# Shaping a nanobody against an ATP synthase delta/epsilon protein

The target is an ATP synthase F1 complex delta/epsilon subunit N-terminal domain-containing protein from *Boudabousia*: MSMHASVVSRTETLFDGECSAVVVPASSGQLGILPGHEPLIGVLGKGTLKITTGTDELMFEIGDGIFSVDDDLVTIACQSGKAA

The starting nanobody is: QVQLVESGGGLVQAGGSLRLACIASGRLSGIRFYAWFRQAPGKEREFVAAIRVASGGGYYGESVKGRFTISRDNAKNTVYLQMNRLKPEDTAVYFCAAIKKVRLPDGSPKVYMFWGQGTQVTVSS

Folding the sequences together gives this model.
């Protein structure tokens, strides 16, 4: 049960790898993404992105952007971001 | 590689309209989205709109929904932002972006983001 997440900002790749869960700061509120999630595209708001990788939880503070999920591929494209 | 060149910015009165263009060139296969962001002086870059290449579906930031329309001309590799009912708050440098996905030899996806240099839009009151 895994997904692949790619988190890119204007200046760098913040994360690129396998994960079991992603919580995105969607403009409508926090949204959890798990393996098997239906296809979705949404607008990011400024906030905290959480990525669960096995035993670790990684957190990033990210700015505005767009996200998508399909076929267990999560894409986060944001204007800015850093590890929290 | 992907190059993006914006044009169409300028000075316009409040209530007016402008149409921005973003011409894409280079290695364009794999681009999933084109997007517009904007940055006002002293503020962080803000998401404006995105278009999904596969469907042509548009996605909008809340502050521009209903006033701005993103579209694409496949033949010219050009993305447009039609901006109507402009307000002084829309004054910013507008940047075009492309979000490209490729498959690496091991089958894993890799996402890249490319940016243009921006075009100034100034809305006078």

The site lies mostly on the target's β-strands, where hydrophobic Val8, Ile41, Val43, Ile66, Leu73 and Ala77 mix with polar residues such as Ser68, Asp70 and Thr75. The nanobody meets it with all three CDR loops and part of its framework. Numbering is sequential along each chain and follows no antibody scheme.

All structures and binding outcomes here come from computation, and none has been measured. Each step alters the parent, meaning the best design so far.

## The loops over the strands

What does P109I do in CDR3? The variant is predicted to bind far worse. Pro109 rests against target His4 and Leu73, with a backbone hydrogen bond to His4, whereas the isoleucine variant has no reliable placement. Proline's ring may hold the loop in a useful shape.

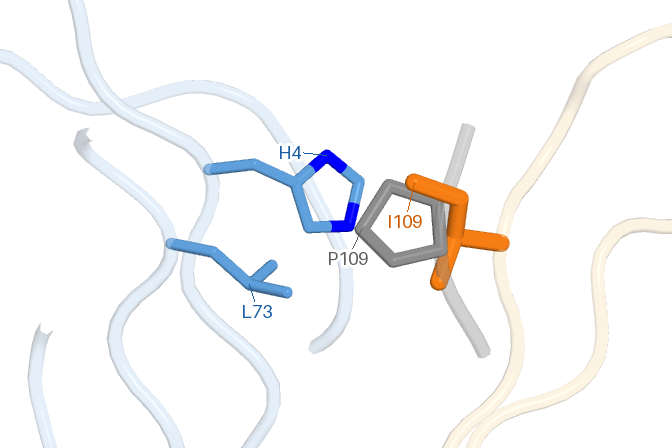
P109I beside target His4 and Leu73, with the old side chain gray, the new one orange and target residues blue. Dashes in these pictures mark polar contacts in a single prediction; only those that persist from model to model count as bonds in the text.

How does F33W + I99T, spanning CDR1 and CDR3, fare? It is a much poorer predicted binder. In the parent, Phe33 covers target Ile41, Ile66 and Ser68, and Ile99 meets target Ala77. The variant's position is uncertain, and either tryptophan's bulk or threonine's polarity could be responsible.

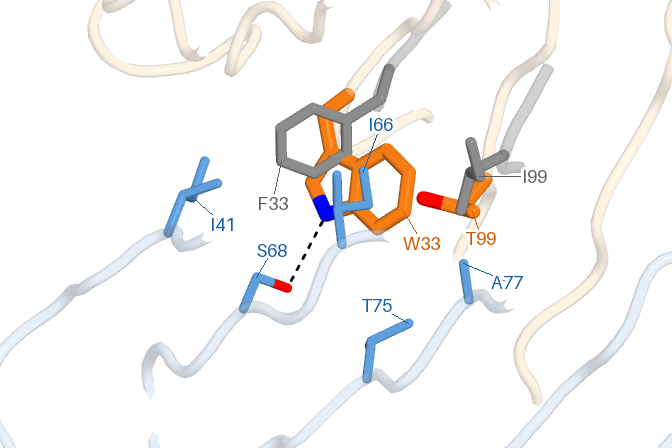
F33W + I99T with target Ile41, Ile66, Ser68, Thr75 and Ala77.

What follows from R52I in CDR2? The modelled interface deteriorates sharply. Both side chains touch target Ile41. Elsewhere, binder Phe47 loses its backbone hydrogen bond to target Asp64, while binder Lys110 gains a salt bridge to target Asp16. These changes do not readily explain so large a drop.

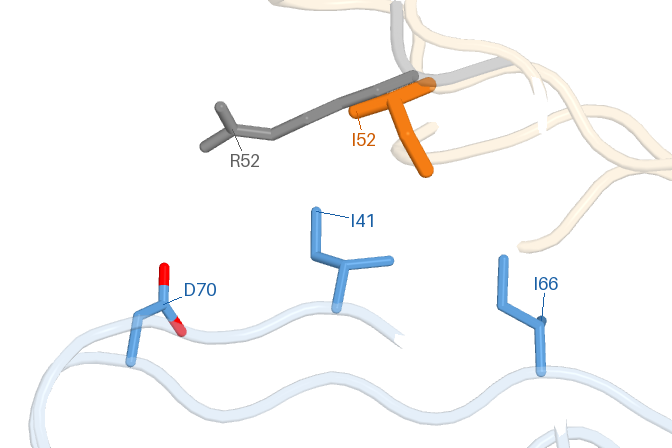
R52I near target Ile41, Ile66 and Asp70.

And S29P + V111S, in CDR1 and CDR3? This pair is predicted to bind much worse. Ser29 has no lasting target contact, but Val111 nestles against target Ser6, Val8 and Thr75. The variant cannot be placed reliably, plausibly because serine offers too little nonpolar surface, although the new proline may contribute.

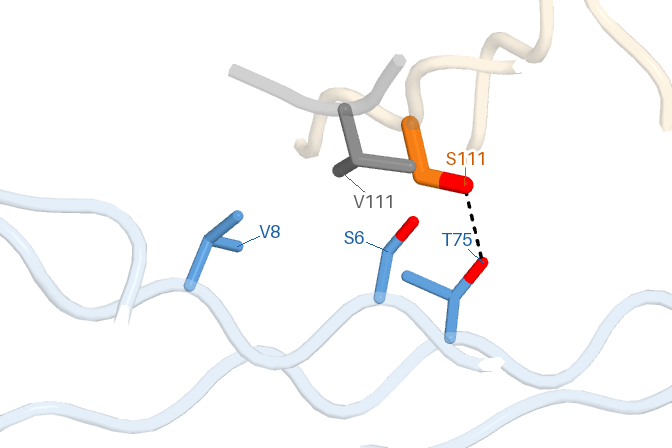
V111S with target Ser6, Val8 and Thr75.

How does the CDR3 replacement M113L compare? It gives a far poorer predicted binder. Met113 spans target Val8 and Ala77, while leucine reaches only Val8. Binder Phe47 also gains contact with target Ile66 but loses its hydrogen bond to Asp64. Methionine's longer, unbranched chain seems to fit this spot better.

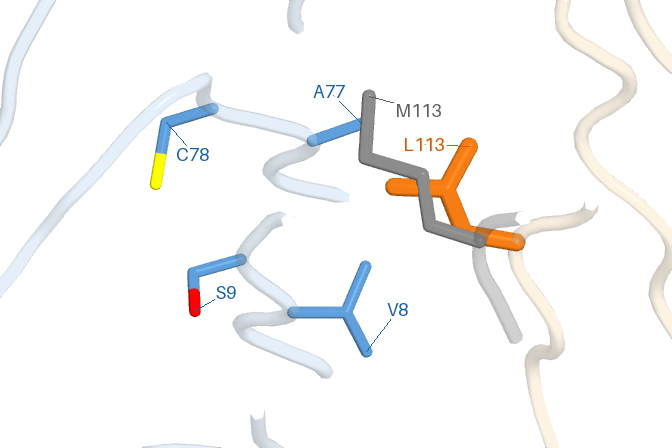
M113L beside target Val8, Ser9, Ala77 and Cys78.

What happens with I99F + R103D, both in CDR3? The modelled interface deteriorates greatly. Phe99 still meets target Ala77, and position 103 has no stable partner before or after. Despite new contacts elsewhere, framework Phe37 leaves target Gly65 and Gln79, and framework Arg45 also leaves Gln79. The larger ring may displace the framework, but the charge reversal cannot be ruled out.

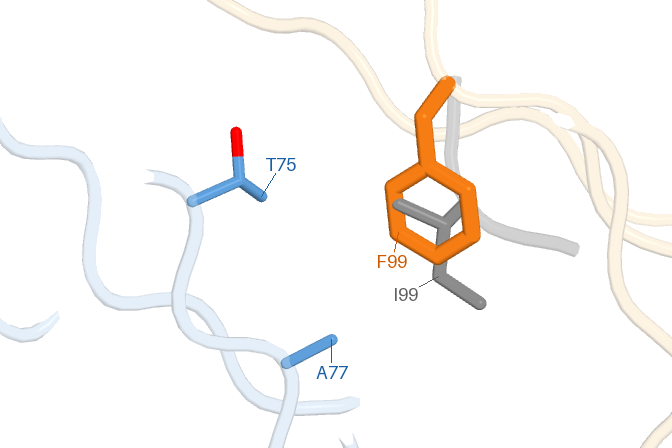
I99F next to target Thr75 and Ala77.

## Around target Thr13 and Asp16

What comes of L104R + K110R in CDR3? The design is predicted to bind better and becomes the parent. Leu104 has no steady partner, whereas Arg104 forms a salt bridge with target Asp16. Lys110 only grazes target Thr13 and Asp16, whereas Arg110 hydrogen-bonds to Thr13. Arginine's reach and charge appear to suit this polar patch, though neither replacement can be credited alone.

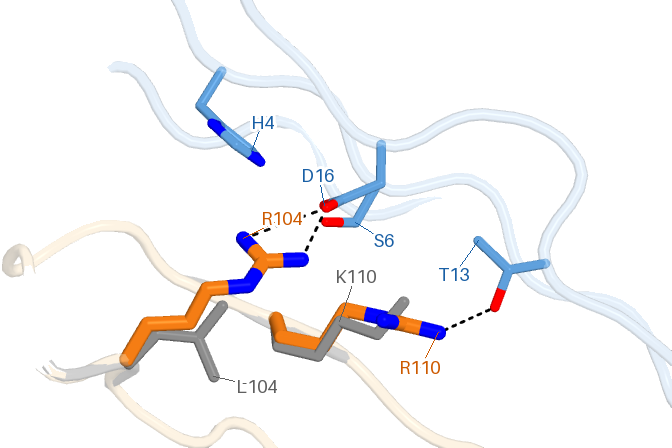
L104R + K110R with target His4, Ser6, Thr13 and Asp16.

What if R110L follows? The result is a poorer predicted binder. Leucine's side chain cannot hydrogen-bond to target Thr13 and merely brushes Asp16, and binder Pro109 loses its backbone bond to target His4. A polar side chain seems preferable here.

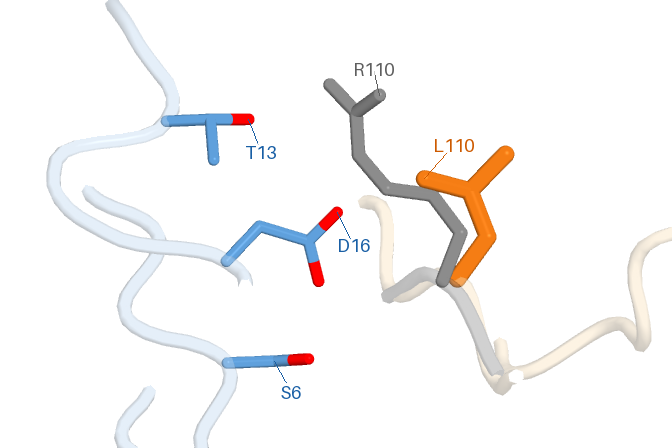
R110L near target Ser6, Thr13 and Asp16.

How does F33W + R110F turn out? It is predicted to bind far worse. Trp33 keeps target Ile41 but loses Ile66 and Ser68, and Phe110 only skims target Thr13, without arginine's hydrogen bond. The whole nanobody shifts, rearranging its framework contacts. Tryptophan may be too large, but it is never tested alone.

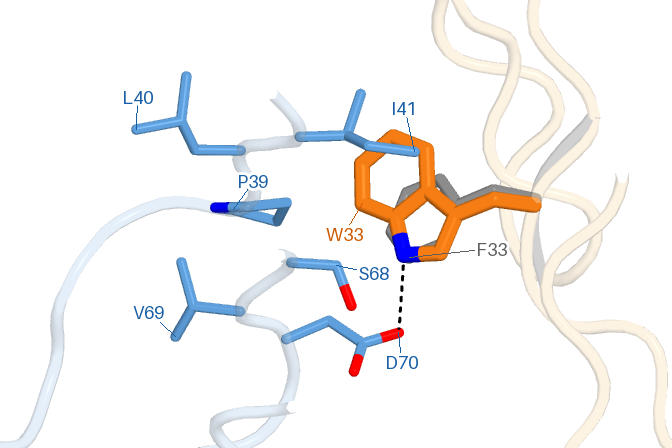
F33W near target Pro39, Ile41, Ser68 and Asp70, with the old binder laid onto the new pose.

## Around target Ile41 and Ile66

What does R52S do in CDR2? The modelled interface improves, and the replacement is carried forward. Serine gives up most of arginine's contact with target Ile41. Meanwhile binder Phe47 and Ala50 settle against target Ile66 as binder Phe33 leaves it. Since isoleucine also removes the charge yet fares badly, serine's small size or polarity is the likelier benefit, perhaps letting its neighbours sit closer.

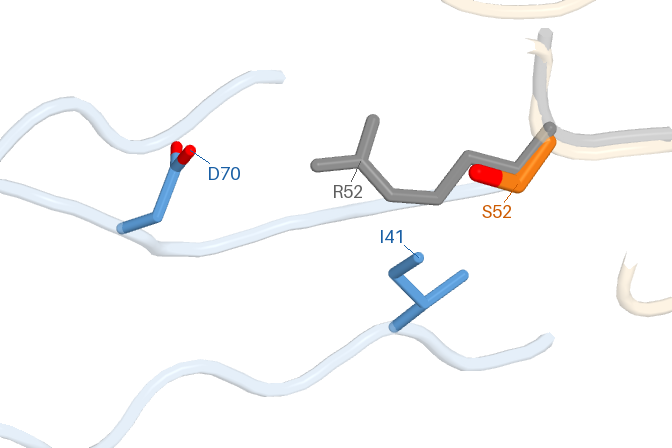
R52S beside target Ile41 and Asp70.

And serine in CDR1, with F33S? This is a much poorer predicted binder. Phe33 lies against target Ile41 and Ser68, but serine keeps no stable contact, and binder Tyr59 loses target Ile66 too. The ring probably supplies coverage that a small polar group cannot.

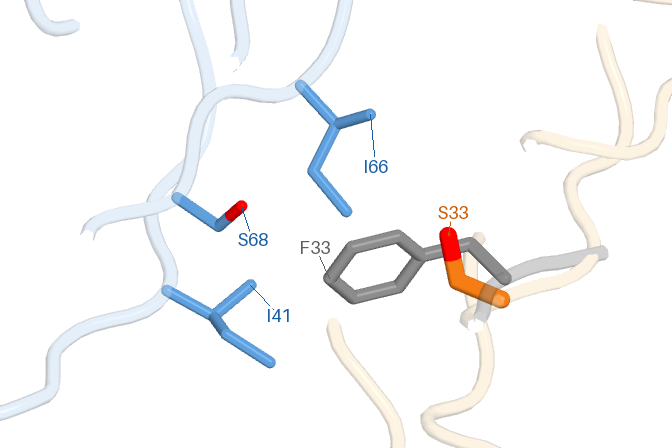
F33S with target Ile41, Ile66 and Ser68.

What is the effect of A50M + P109G, in CDR2 and CDR3? The modelled interface deteriorates severely. The parent has Ala50 against target Ile66 and Pro109 against target His4 and Leu73, while the variant finds no dependable binding arrangement. Methionine may crowd the surface, glycine may loosen the loop, or both.

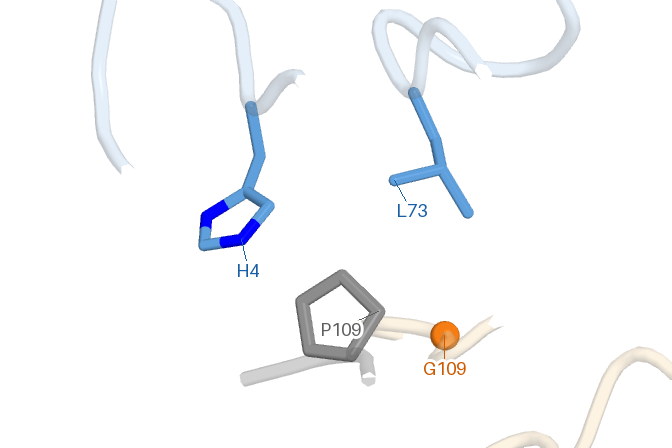
P109G next to target His4 and Leu73.

## Around target Asp70 and Leu73

How does K101R in CDR3 fare? It is predicted to bind better and becomes the parent. Arginine retains lysine's contact with target Leu73 and adds a salt bridge to Asp70, probably helped by its longer reach. The hydrogen bonds from binder Pro109 to target His4 and from binder Arg110 to target Thr13 disappear, so neither seems indispensable.

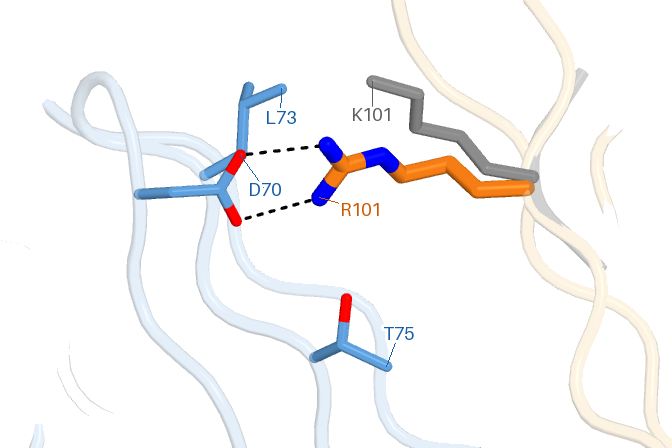
K101R beside target Asp70, Leu73 and Thr75.

What about R101W at the same position? The modelled interface deteriorates. Tryptophan keeps target Leu73 and hydrogen-bonds to Thr75, but target Asp70 loses its salt bridges to binder positions 101 and 32. Target Ile66 also trades binder Phe47 and Ala50 for Phe33. Pairing with the acid appears more valuable than the new hydrogen bond.

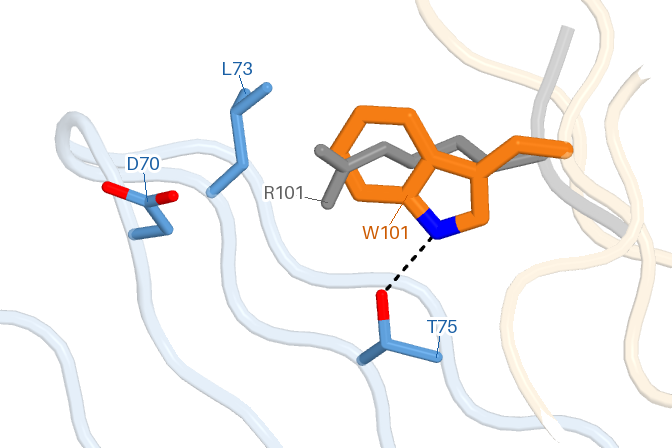
R101W with target Asp70, Leu73 and Thr75.

## Across the strand surface

What results from F33L + V111I, in CDR1 and CDR3? The variant is a poorer predicted binder. Leu33 keeps target Ile41 and exchanges Ser68 for Ile66, while Ile111 touches the same target residues as valine. Both replacements remain hydrophobic, suggesting that shape matters, but the contacts do not reveal which is costly.

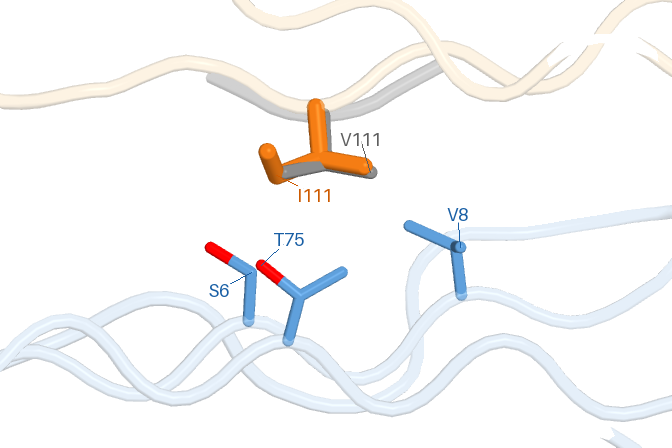
V111I against target Ser6, Val8 and Thr75.

How does Y59I + I99Y, in CDR2 and CDR3, compare? It is predicted to bind much worse. Tyr59 covers target Ile41 and Ile66, whereas isoleucine touches Ile41, Gly42 and Val43. Tyr99 keeps target Ala77 and, like binder Phe33, gains Ile66. Added contacts need not mean a better fit: losing one ring or accommodating the other may outweigh them.

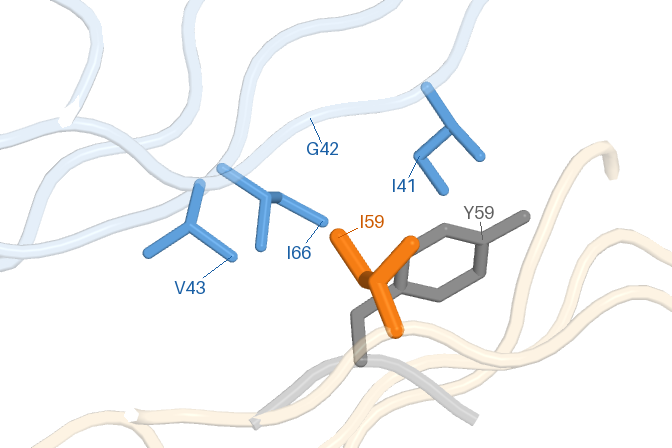
Y59I near target Ile41, Gly42, Val43 and Ile66.

What does V111K do in CDR3? It yields a far poorer predicted binder. Valine fits against target Ser6, Val8 and Thr75, but the lysine variant has no trustworthy placement. Those neighbours offer no countercharge, so a long, charged chain is probably hard to bury there.

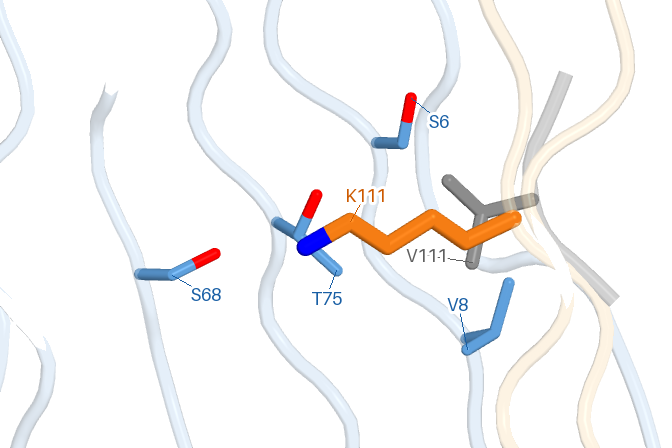
V111K with target Ser6, Val8, Ser68 and Thr75, the variant laid onto the earlier design's pose.

## The whole interface

The best design carries R52S + K101R + L104R + K110R and is predicted to bind far better than the start, with a confidently modelled interface.

Its sequence is: QVQLVESGGGLVQAGGSLRLACIASGRLSGIRFYAWFRQAPGKEREFVAAISVASGGGYYGESVKGRFTISRDNAKNTVYLQMNRLKPEDTAVYFCAAIKRVRRPDGSPRVYMFWGQGTQVTVSS

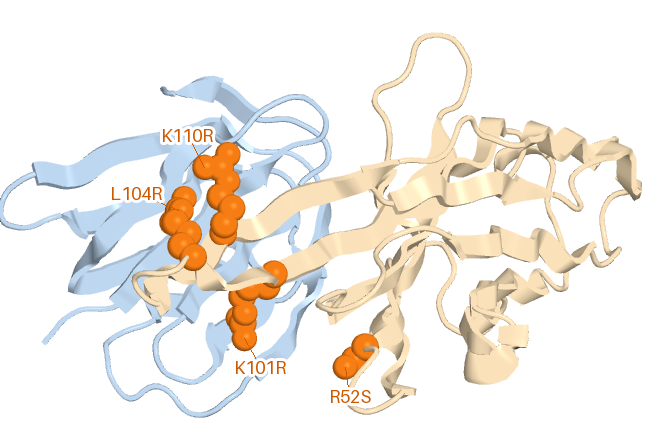
The final complex, with the target pale blue, the binder pale orange and side chains that differ from the start as orange spheres.

The predictions favor closely fitted hydrophobic side chains over the target's strands: binder Phe33 on Ile41, Ile99 on Ala77, Val111 on Val8 and Thr75, and Met113 across Val8 and Ala77. Pro109 stays beside target His4, and Phe47, Ala50 and Tyr59 cover target Ile66. Evidence for binder positions 50, 59 and 99 comes only from paired replacements, and the framework contacts go untested.

Around this core, they favor arginines at binder positions 101 and 104, facing target Asp70 and Asp16, along with arginine at 110 and a small polar residue at 52. They argue against serine or lysine at 111, serine at 33, branched replacements at 52 and 113, and giving up Pro109 or the salt bridges to target Asp70.